The target was a putative RuBisCO transcriptional regulator from Pseudomonadota, possibly represented here by a single domain. Its site consisted of a largely hydrophobic helical surface and neighboring loops bearing polar and charged side chains.

Target sequence: MTRPKLTERQIEVFRTVMITGSLTAAAKQLHVSQPGLSVTLARFEDQLGIQLFERIAGRLAPTNEARQIFSEVERVYGQFDKLVDAIQAIARGDNATFRFGTTPSVGVRLIPQALRLLREQHSERIYFCDFLAQKDVRDYLWFDRGSCVTSIAKVSDPTVASTVVATGGLVCLLPRRHPLAKRKILSPQDLKEDVLISFEADTPHGRLIETAYKRAGVSRQVQVYVRFVESAISFVCEGIGVAIVDEFAAIRCTQLGLVAVPLEGSPDIPVYVYWCKFRPRARSTDEMVDALMQATQSFANSR

The starting design was a 68-residue minibinder: HIPSMNEKIQTQLEILKRLRKEVDDSPDKDPEKREMVENALHSLLAIKRAVNGLFPSHTQEEFEAFTA

A model of the two together, with the target as the first chain:
């Protein structure tokens, strides 16, 4: 596939115009004349065979094509800025770092167990664990804020690669002394008499729970809405009610005085590891995948 | 004079080559630091190729030439 040969000067001019929104401001920032800058930009458009800017009400406005190209340019410039910081850290003698993201359900119980395994191999490495909402996963990876993200929810985006490291289901979290705590399985019907702590239907957990309720023919009546699974766990610990979470969030919940009982009608819930398709997969990401597979095999065996 | 992106890349390359020499000359070699420097050199080459409109992937031969 033949690609147009672009110069760094053309890219820098384009980037500066996108950031400043003005040919005059971009020319001042680059210490060049505006006519010279306009010529460089026109040559860039000609080489690409596309229009990057248009006049709307006398103002310069980027086209959709310009916005797409700018996203790629900012990815590369952002990567460079982060690399400069990493090089300075090496020069100072700072320890190696591993930055990764997680959604809370994987992050609260499963990630600590995987991290323990990683620390056995890399005891001096510095770890940054970013807790993310699912909607932020794609941009976190795209802008290289970390090497990978773990989540129970699917990302359907062409810039993101994935692997599945485990599969589980929904569980009901109950105080240990709850009348239903000795049951081997519960249905949504069984929970009608309890205060339900749950998630909005347009969230990953909320969609999964709604699926189980629809399968049972039961309308979900939520008395306490939370946004994060750890909040749901804490509210159950305080005796406010019962909650439904993925089983990965409930790992070792007996240490909190809770029991986890499988929910009838649960969909399959995979644990994904995501990374940016357009960067080499980091060695630390491979190590995380292996650590998560090892940790989840330990729980599967102990069921 | 505002440095171009290629000039900025060259500056970082010279810093990394110095760091690599310092590690290689060290009595303990520090394999963790050596790996950090190598990974940074690979990342810098990938960025250079992307800035010049090339694919970010590269061969070991290209890496050796870039870091010579």
């Amino acid at each position: 596939m033949t690609r147009p040969k672009l110069t760094e000067r053309q890219i820098e001019v384009f980037r500066t115009v996108m950031i400043t929104g003005s040919l005059t401001a971009a020319a001042k920032q680059l210490h060049v004349s505006q006519p010279g800058l306009s010529v460089t930009l026109a040559r860039f458009e000609d080489q690409l065979g596309i229009q990057l800017f248009e006049r709307i009400a006398g103002r310069l406005a980027p086209t959709n094509e310009a916005r797409q190209i700018f996203s790629e340019v900012e990815r590369v410039y952002g990567q460079f800025d982060k690399l400069v910081d990493a090089i300075q850290a090496i020069a100072r003698g700072d320890n190696a770092t591993f930055r990764f993201g997680t959604t809370p359900s994987v992050g609260v119980r499963l990630i600590p167990q995987a991290l323990r395994l990683l620390r056995e191999q890399h005891s001096e490495r510095i770890y940054f664990c970013d807790f993310l909402a699912q909607k932020d996963v794609r941009d976190y990876l795209w802008f290289d804020r970390g090497s990978c993200v773990t989540s129970i929810a699917k990302v359907s985006d062409p810039t993101v690669a994935s692997t599945v490291v485990a599969t589980g289901g929904l569980v009901c979290l109950l105080p240990r002394r709850h009348p239903l705590a000795k049951r081997k399985i519960l249905s949504p019907q069984d929970l009608k008499e309890d205060v339900l702590i749950s998630f909005e239907a347009d969230t990953p957990h909320g969609r999964l729970i709604e699926t189980a309720y629809k399968r049972a023919g039961v309308s979900r009546q939520v008395q306490v809405y939370v946004r994060f699974v750890e909040s749901a766990i804490s509210f159950v610990c305080e005796g406010i009610g019962v909650a439904i979470v993925d089983e990965f969030a409930a790992i070792r919940c007996t240490q909190l005085g809770l029991v986890a009982v499988p929910l009838e009608g649960s969909p399959d819930i995979p644990v994904y590891v995501y990374w940016c398709k357009f960067r080499p997969r980091a060695r630390s990401t491979d190590e995380m995948v292996d650590a998560l597979m090892q940790a989840t095999q330990s729980f599967a065996n102990s069921r | 004079h505002i440095p171009s992106m290629n000039e900025k890349i060259q500056t970082q390359l010279e810093i990394l080559k110095r760091l690599r020499k310092e590690v290689d000359d060290s009595p303990d070699k520090d394999p963790e630091k050596r790996e950090m420097v190598e990974n940074a050199l690979h990342s810098l080459l990938a960025i250079k190729r992307a800035v010049n409109g090339l694919f970010p992937s590269h061969t070991q031969e290209e890496f050796e030439a870039f870091t010579a």

Two binder helices met the target. The first placed Met5, Ile9, Gln12 and Leu16 along the target stretch from Tyr77 to Ile87, while the second placed Leu44 and Ile47 against target Phe80 and Leu83. All structures and outcomes were computed, so every effect on binding is a prediction. Each round modified the baseline, meaning the best design up to that point.

## Round 1: position 35

Proline in place of binder Glu35 kept predicted affinity at baseline. The glutamate had only grazed target Arg283, and the proline was similarly marginal beside target Pro280. Proline can disrupt a helix, but no net cost appeared here. The replacement was not retained.

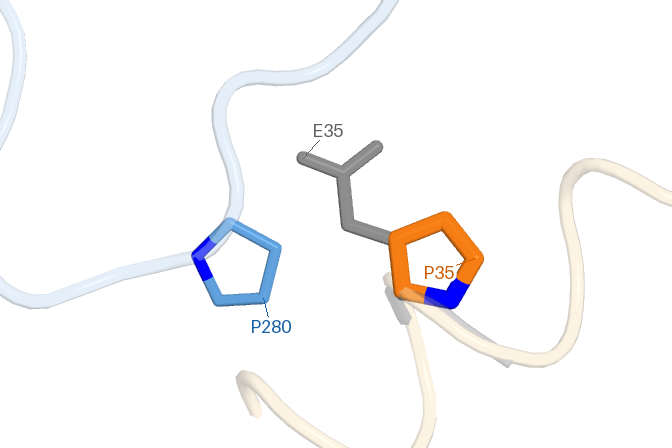
Proline in place of Glu35 near target Pro280, with the old binder laid onto the new pose (old side chain gray, new orange, target residues blue). These views use one predicted model apiece and draw its polar contacts as dashes; some don't hold up in repeat predictions, and the text doesn't count them.

## Round 2: position 2

According to the prediction, the variant with arginine in place of binder Ile2 bound about as well as the baseline. Isoleucine had rested against target His31, whereas arginine only brushed target Gln29, suggesting that this terminal loop position contributed little. Ile2 stayed.

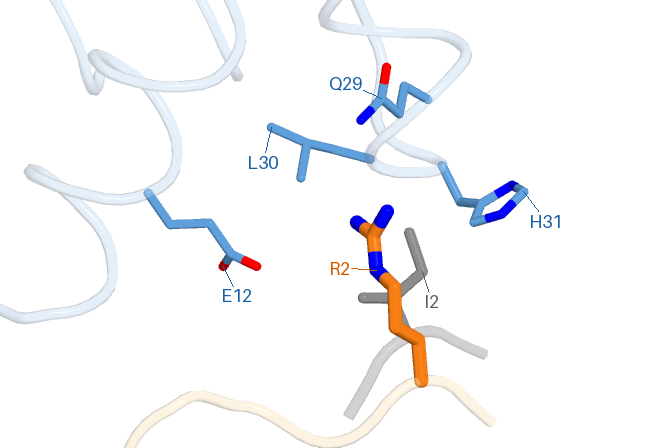
Arginine in place of Ile2, with target Glu12, Gln29, Leu30 and His31.

## Round 3: positions 36 and 43

Arginine in place of binder Met36, together with asparagine in place of Ser43, strengthened the modeled association. Arginine preserved methionine's contacts with target Ile90 and Ala96 and added a hydrogen bond to the backbone of target Asp94. Asparagine kept serine's contact with target Leu83 and formed hydrogen bonds to target Asp144 and Arg279.

Both side chains thus reached polar partners without giving up nonpolar contacts. This plausibly explained the gain, although their separate contributions were unknown. The pair entered the baseline.

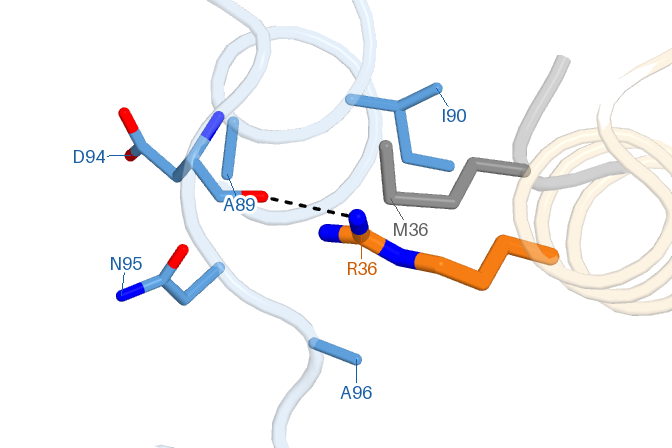
Arginine in place of Met36, with target Ala89, Ile90, Asp94, Asn95 and Ala96.

## Round 4: position 46

With valine in place of binder Ala46, recognition of the target was predicted to improve. Alanine had touched target Phe278, and valine reached target Phe143 as well, although binder Ala50 lost its own contact with that ring. The larger, branched side chain probably filled the space beside these aromatic residues more completely. Val46 was carried forward.

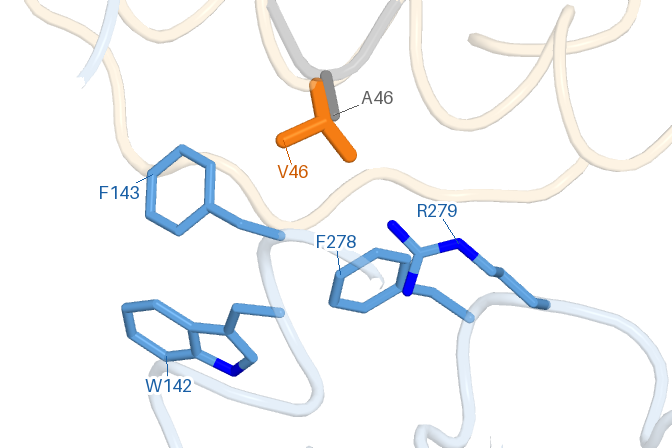
Valine in place of Ala46, with target Trp142, Phe143, Phe278 and Arg279.

## Round 5: position 39

With arginine in place of binder Asn39, computed binding was stronger than for the baseline. A hydrogen bond to target Asp144 gave way to a salt bridge, and the arginine also hydrogen-bonded to the backbone of target Pro280. These gains apparently outweighed the nearby positive charge of target Arg279. Binder Ile47 meanwhile traded contact with target Leu83 for Phe143. Arg39 joined the baseline.

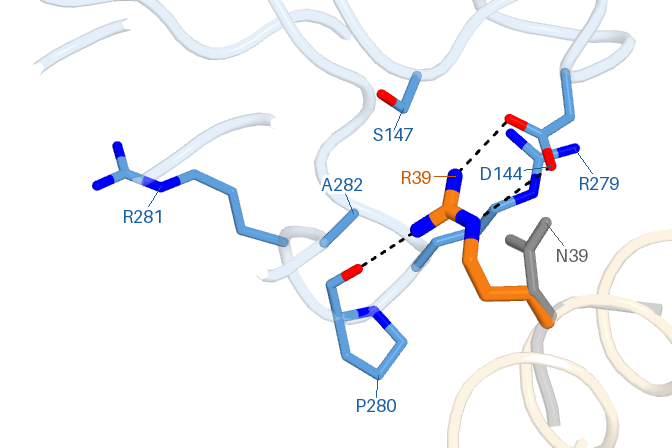
Arginine in place of Asn39, with target Asp144, Ser147 and Arg279 through Ala282.

## Round 6: positions 53 and 55

Glutamate in place of binder Gly53 and tyrosine in place of Phe55 sent predicted binding sharply down. The original loop residues had only skimmed target Leu6 and Trp142, respectively. Glutamate found no steady partner, and tyrosine lay at the edge of target Thr159. Such slight contacts did not explain so large a loss. Removing glycine may have strained the loop, but neither replacement was tested alone. Both were discarded.

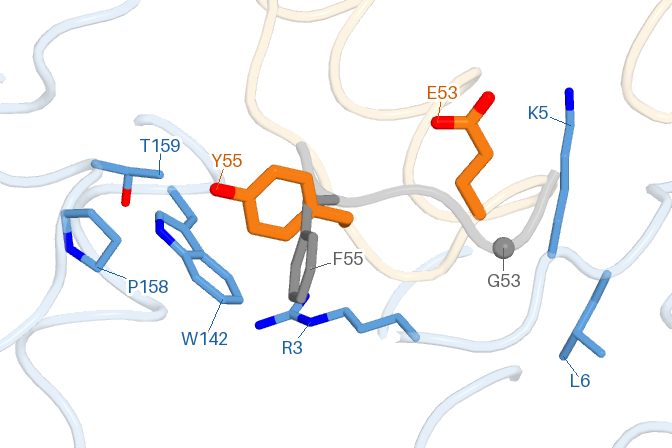
Glutamate in place of Gly53 and tyrosine in place of Phe55, with target Arg3, Lys5, Leu6, Trp142, Pro158 and Thr159.

## Round 7: position 56

Leucine in place of binder Pro56 lowered predicted affinity. Proline had sat against target Trp142, whereas leucine made no lasting contact. Binder Ser57 and His58 also left target Phe278, and binder Glu35 lost a salt bridge to target Arg283. Proline's rigid ring may have held the loop against the aromatic surface, and new contacts from binder Leu54 and Phe55 evidently did not compensate. Pro56 was kept.

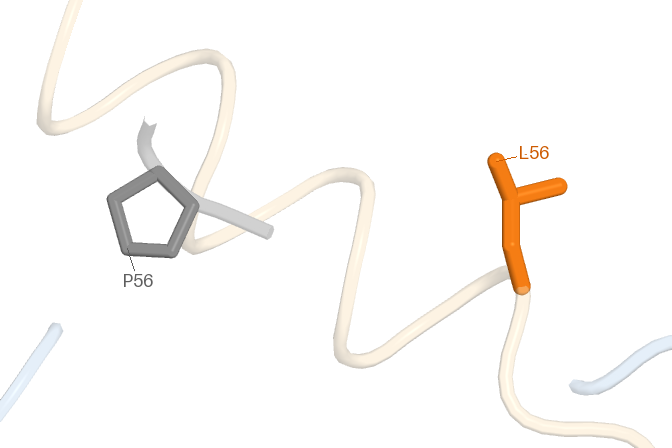
Leucine in place of Pro56, with the old binder laid onto the new pose and no target residue close enough to be drawn.

## Round 8: position 32

According to the prediction, the variant with aspartate in place of binder Glu32 bound less well than the baseline. Glutamate had lain against target Ala96, while the shorter aspartate formed a salt bridge with target Arg283. The lost contact or aspartate's poorer helix propensity may have outweighed the new charge pair. The baseline was unchanged.

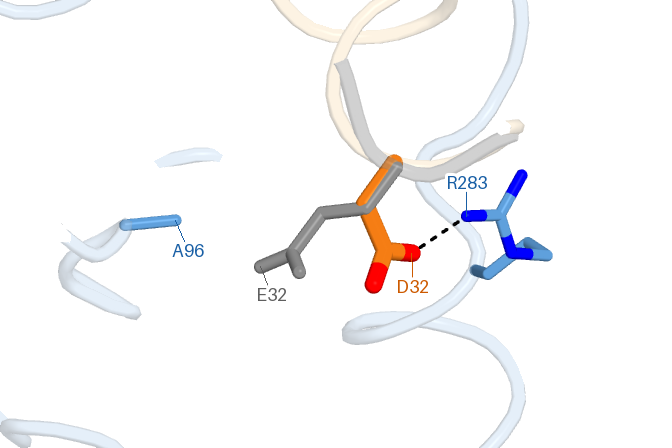
Aspartate in place of Glu32, with target Ala96 and Arg283.

## Round 9: positions 16 and 39

Tyrosine in place of binder Leu16, combined with histidine in place of Arg39, greatly weakened the modeled association. Leucine's contact with target Ile87 disappeared, and tyrosine found no stable substitute. Histidine, shorter than arginine and usually neutral, leaned against target Arg279 but lacked the salt bridge to Asp144 and the hydrogen bond to Pro280. Either loss could have driven the decline, and neither replacement was kept.

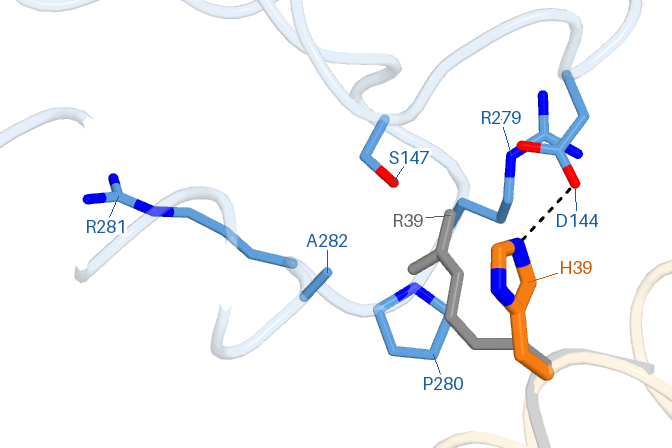
Histidine in place of Arg39, with target Asp144, Ser147 and Arg279 through Ala282.

## Round 10: positions 47 and 55

With leucine in place of binder Ile47 and tyrosine in place of Phe55, recognition was predicted to deteriorate markedly. Leucine retained target Val76 and Phe80 but lost Gln79 and Phe143, and binder Leu44 and Val46 also shed aromatic contacts. Tyrosine settled against target Thr159, away from the Trp142 that phenylalanine had grazed.

Leucine's different branching may have fitted the hydrophobic patch poorly. However, Tyr55 had also accompanied the large loss in round 6, so the cause remained unresolved. The pair was dropped.

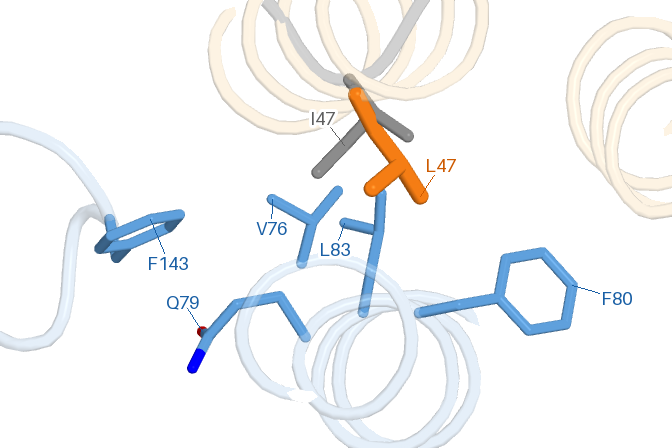
Leucine in place of Ile47, with target Val76, Gln79, Phe80, Leu83 and Phe143.

## Round 11: positions 32 and 43

With isoleucine in place of binder Glu32 and arginine in place of Asn43, computed binding was weaker than for the baseline. Isoleucine scarcely reached target Ala96. Arginine still touched target Leu83 and Asp144, but exchanged the hydrogen bonds to Asp144 and Arg279 for one to the backbone of target Phe143. Asparagine's compact amide, both donor and acceptor, probably suited these oppositely charged partners better, though the replacements could not be judged separately. Neither was adopted.

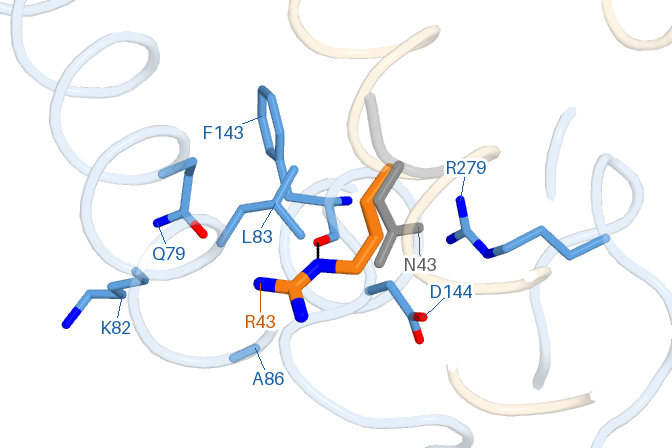
Arginine in place of Asn43, with target Gln79, Lys82, Leu83, Ala86, Phe143, Asp144 and Arg279.

## Round 12: position 5

Serine in place of binder Met5 left predicted binding essentially flat. Both residues touched target Glu8 and made a backbone hydrogen bond with it. Serine gave up methionine's packing against target Tyr77 and Phe80 but hydrogen-bonded to Tyr77, perhaps an even trade. Met5 remained.

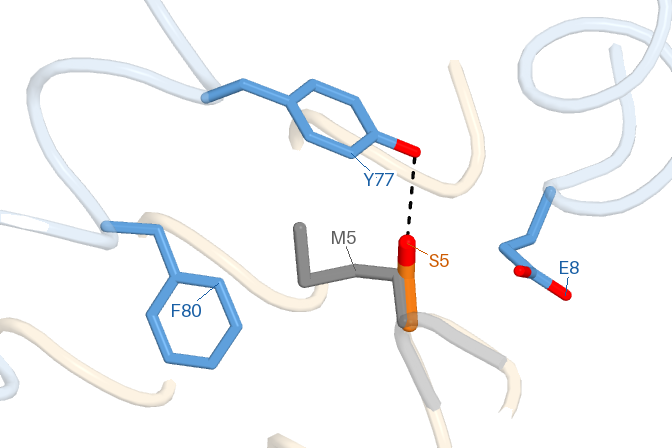
Serine in place of Met5, with target Glu8, Tyr77 and Phe80.

## Round 13: position 58

Tryptophan in place of binder His58 reduced predicted affinity. Both rings contacted target Phe278, so the larger one gained no new partner, while binder Ser57 lost its contact with that residue. The added bulk may have displaced the loop, although the contacts offered only a partial explanation. His58 was kept.

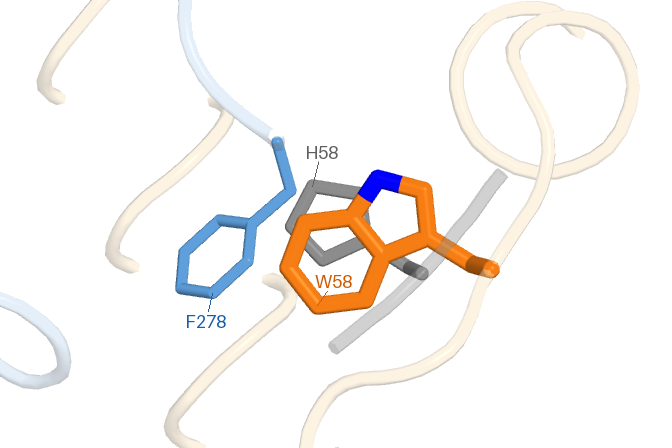
Tryptophan in place of His58, with target Phe278.

## Round 14: position 12

According to the prediction, the variant with alanine in place of binder Gln12 bound far worse than the baseline. Glutamine had spanned target Phe80, Val84 and Ile87, whereas alanine reached only Phe80. On the second helix, binder Val46 and Ile47 lost target Phe143, and binder His42 lost a hydrogen bond to the backbone of target Phe278. Despite its polar tip, glutamine apparently served as a packing residue that helped seat both helices. Gln12 was retained.

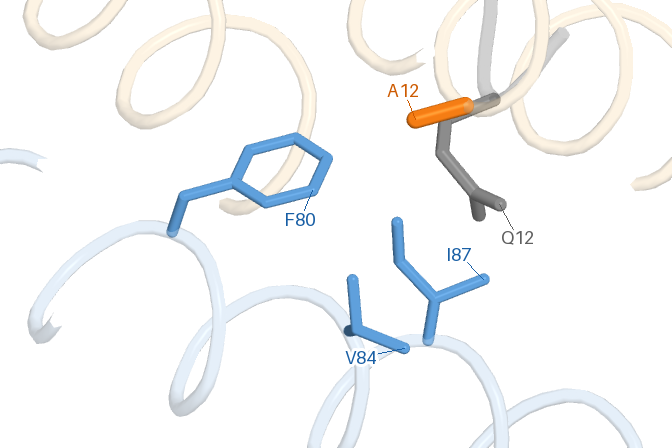
Alanine in place of Gln12, with target Phe80, Val84 and Ile87.

## Final design

The best design was the baseline reached in round 5, carrying Arg36, Arg39, Asn43 and Val46. It was predicted to bind far better than the starting design.

Final sequence: HIPSMNEKIQTQLEILKRLRKEVDDSPDKDPEKRERVERALHNLLVIKRAVNGLFPSHTQEEFEAFTA

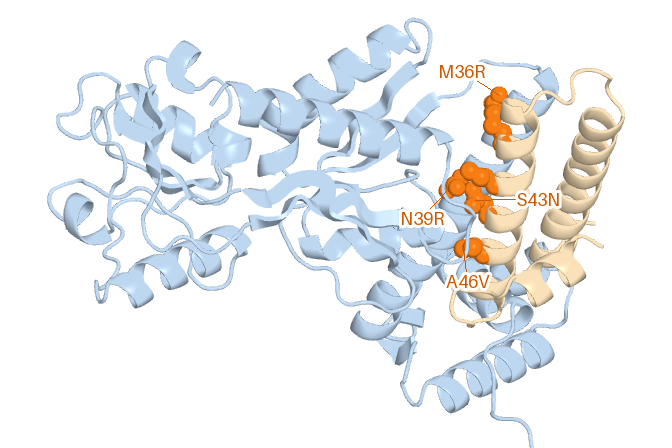
The final complex, with the target pale blue, the binder pale orange and side chains that differ from the start shown as orange spheres.

## What the predictions favored

The predictions favored close coverage of the target's hydrophobic helix. Binder position 12 needed more reach than alanine offered, and glutamine extended from target Phe80 to Ile87. Valine at binder position 46 engaged target Phe143 and Phe278. The aliphatic binder residues Leu16, Leu44 and Ile47 completed this surface, although none was tested alone.

Toward the target's loops, the predictions favored polar side chains matched to their partners. Arginine at binder position 39 paired with target Asp144. Arginine at 36 and asparagine at 43, favored as a pair, hydrogen-bonded to the target's Asp94 backbone and to its Asp144 and Arg279, respectively. Binder Pro56 and His58 suited target Trp142 and Phe278, and glutamate was preferred at binder position 32.

Binder positions 2, 5 and 35 tolerated the replacements tried. The changes to avoid, on these predictions, were shortening Gln12 or Glu32, substituting leucine for Pro56 and enlarging His58. Tyr16, Ile32, His39, Arg43, Leu47, Glu53 and Tyr55 on the binder also warranted caution, though each appeared only in an unfavorable combination.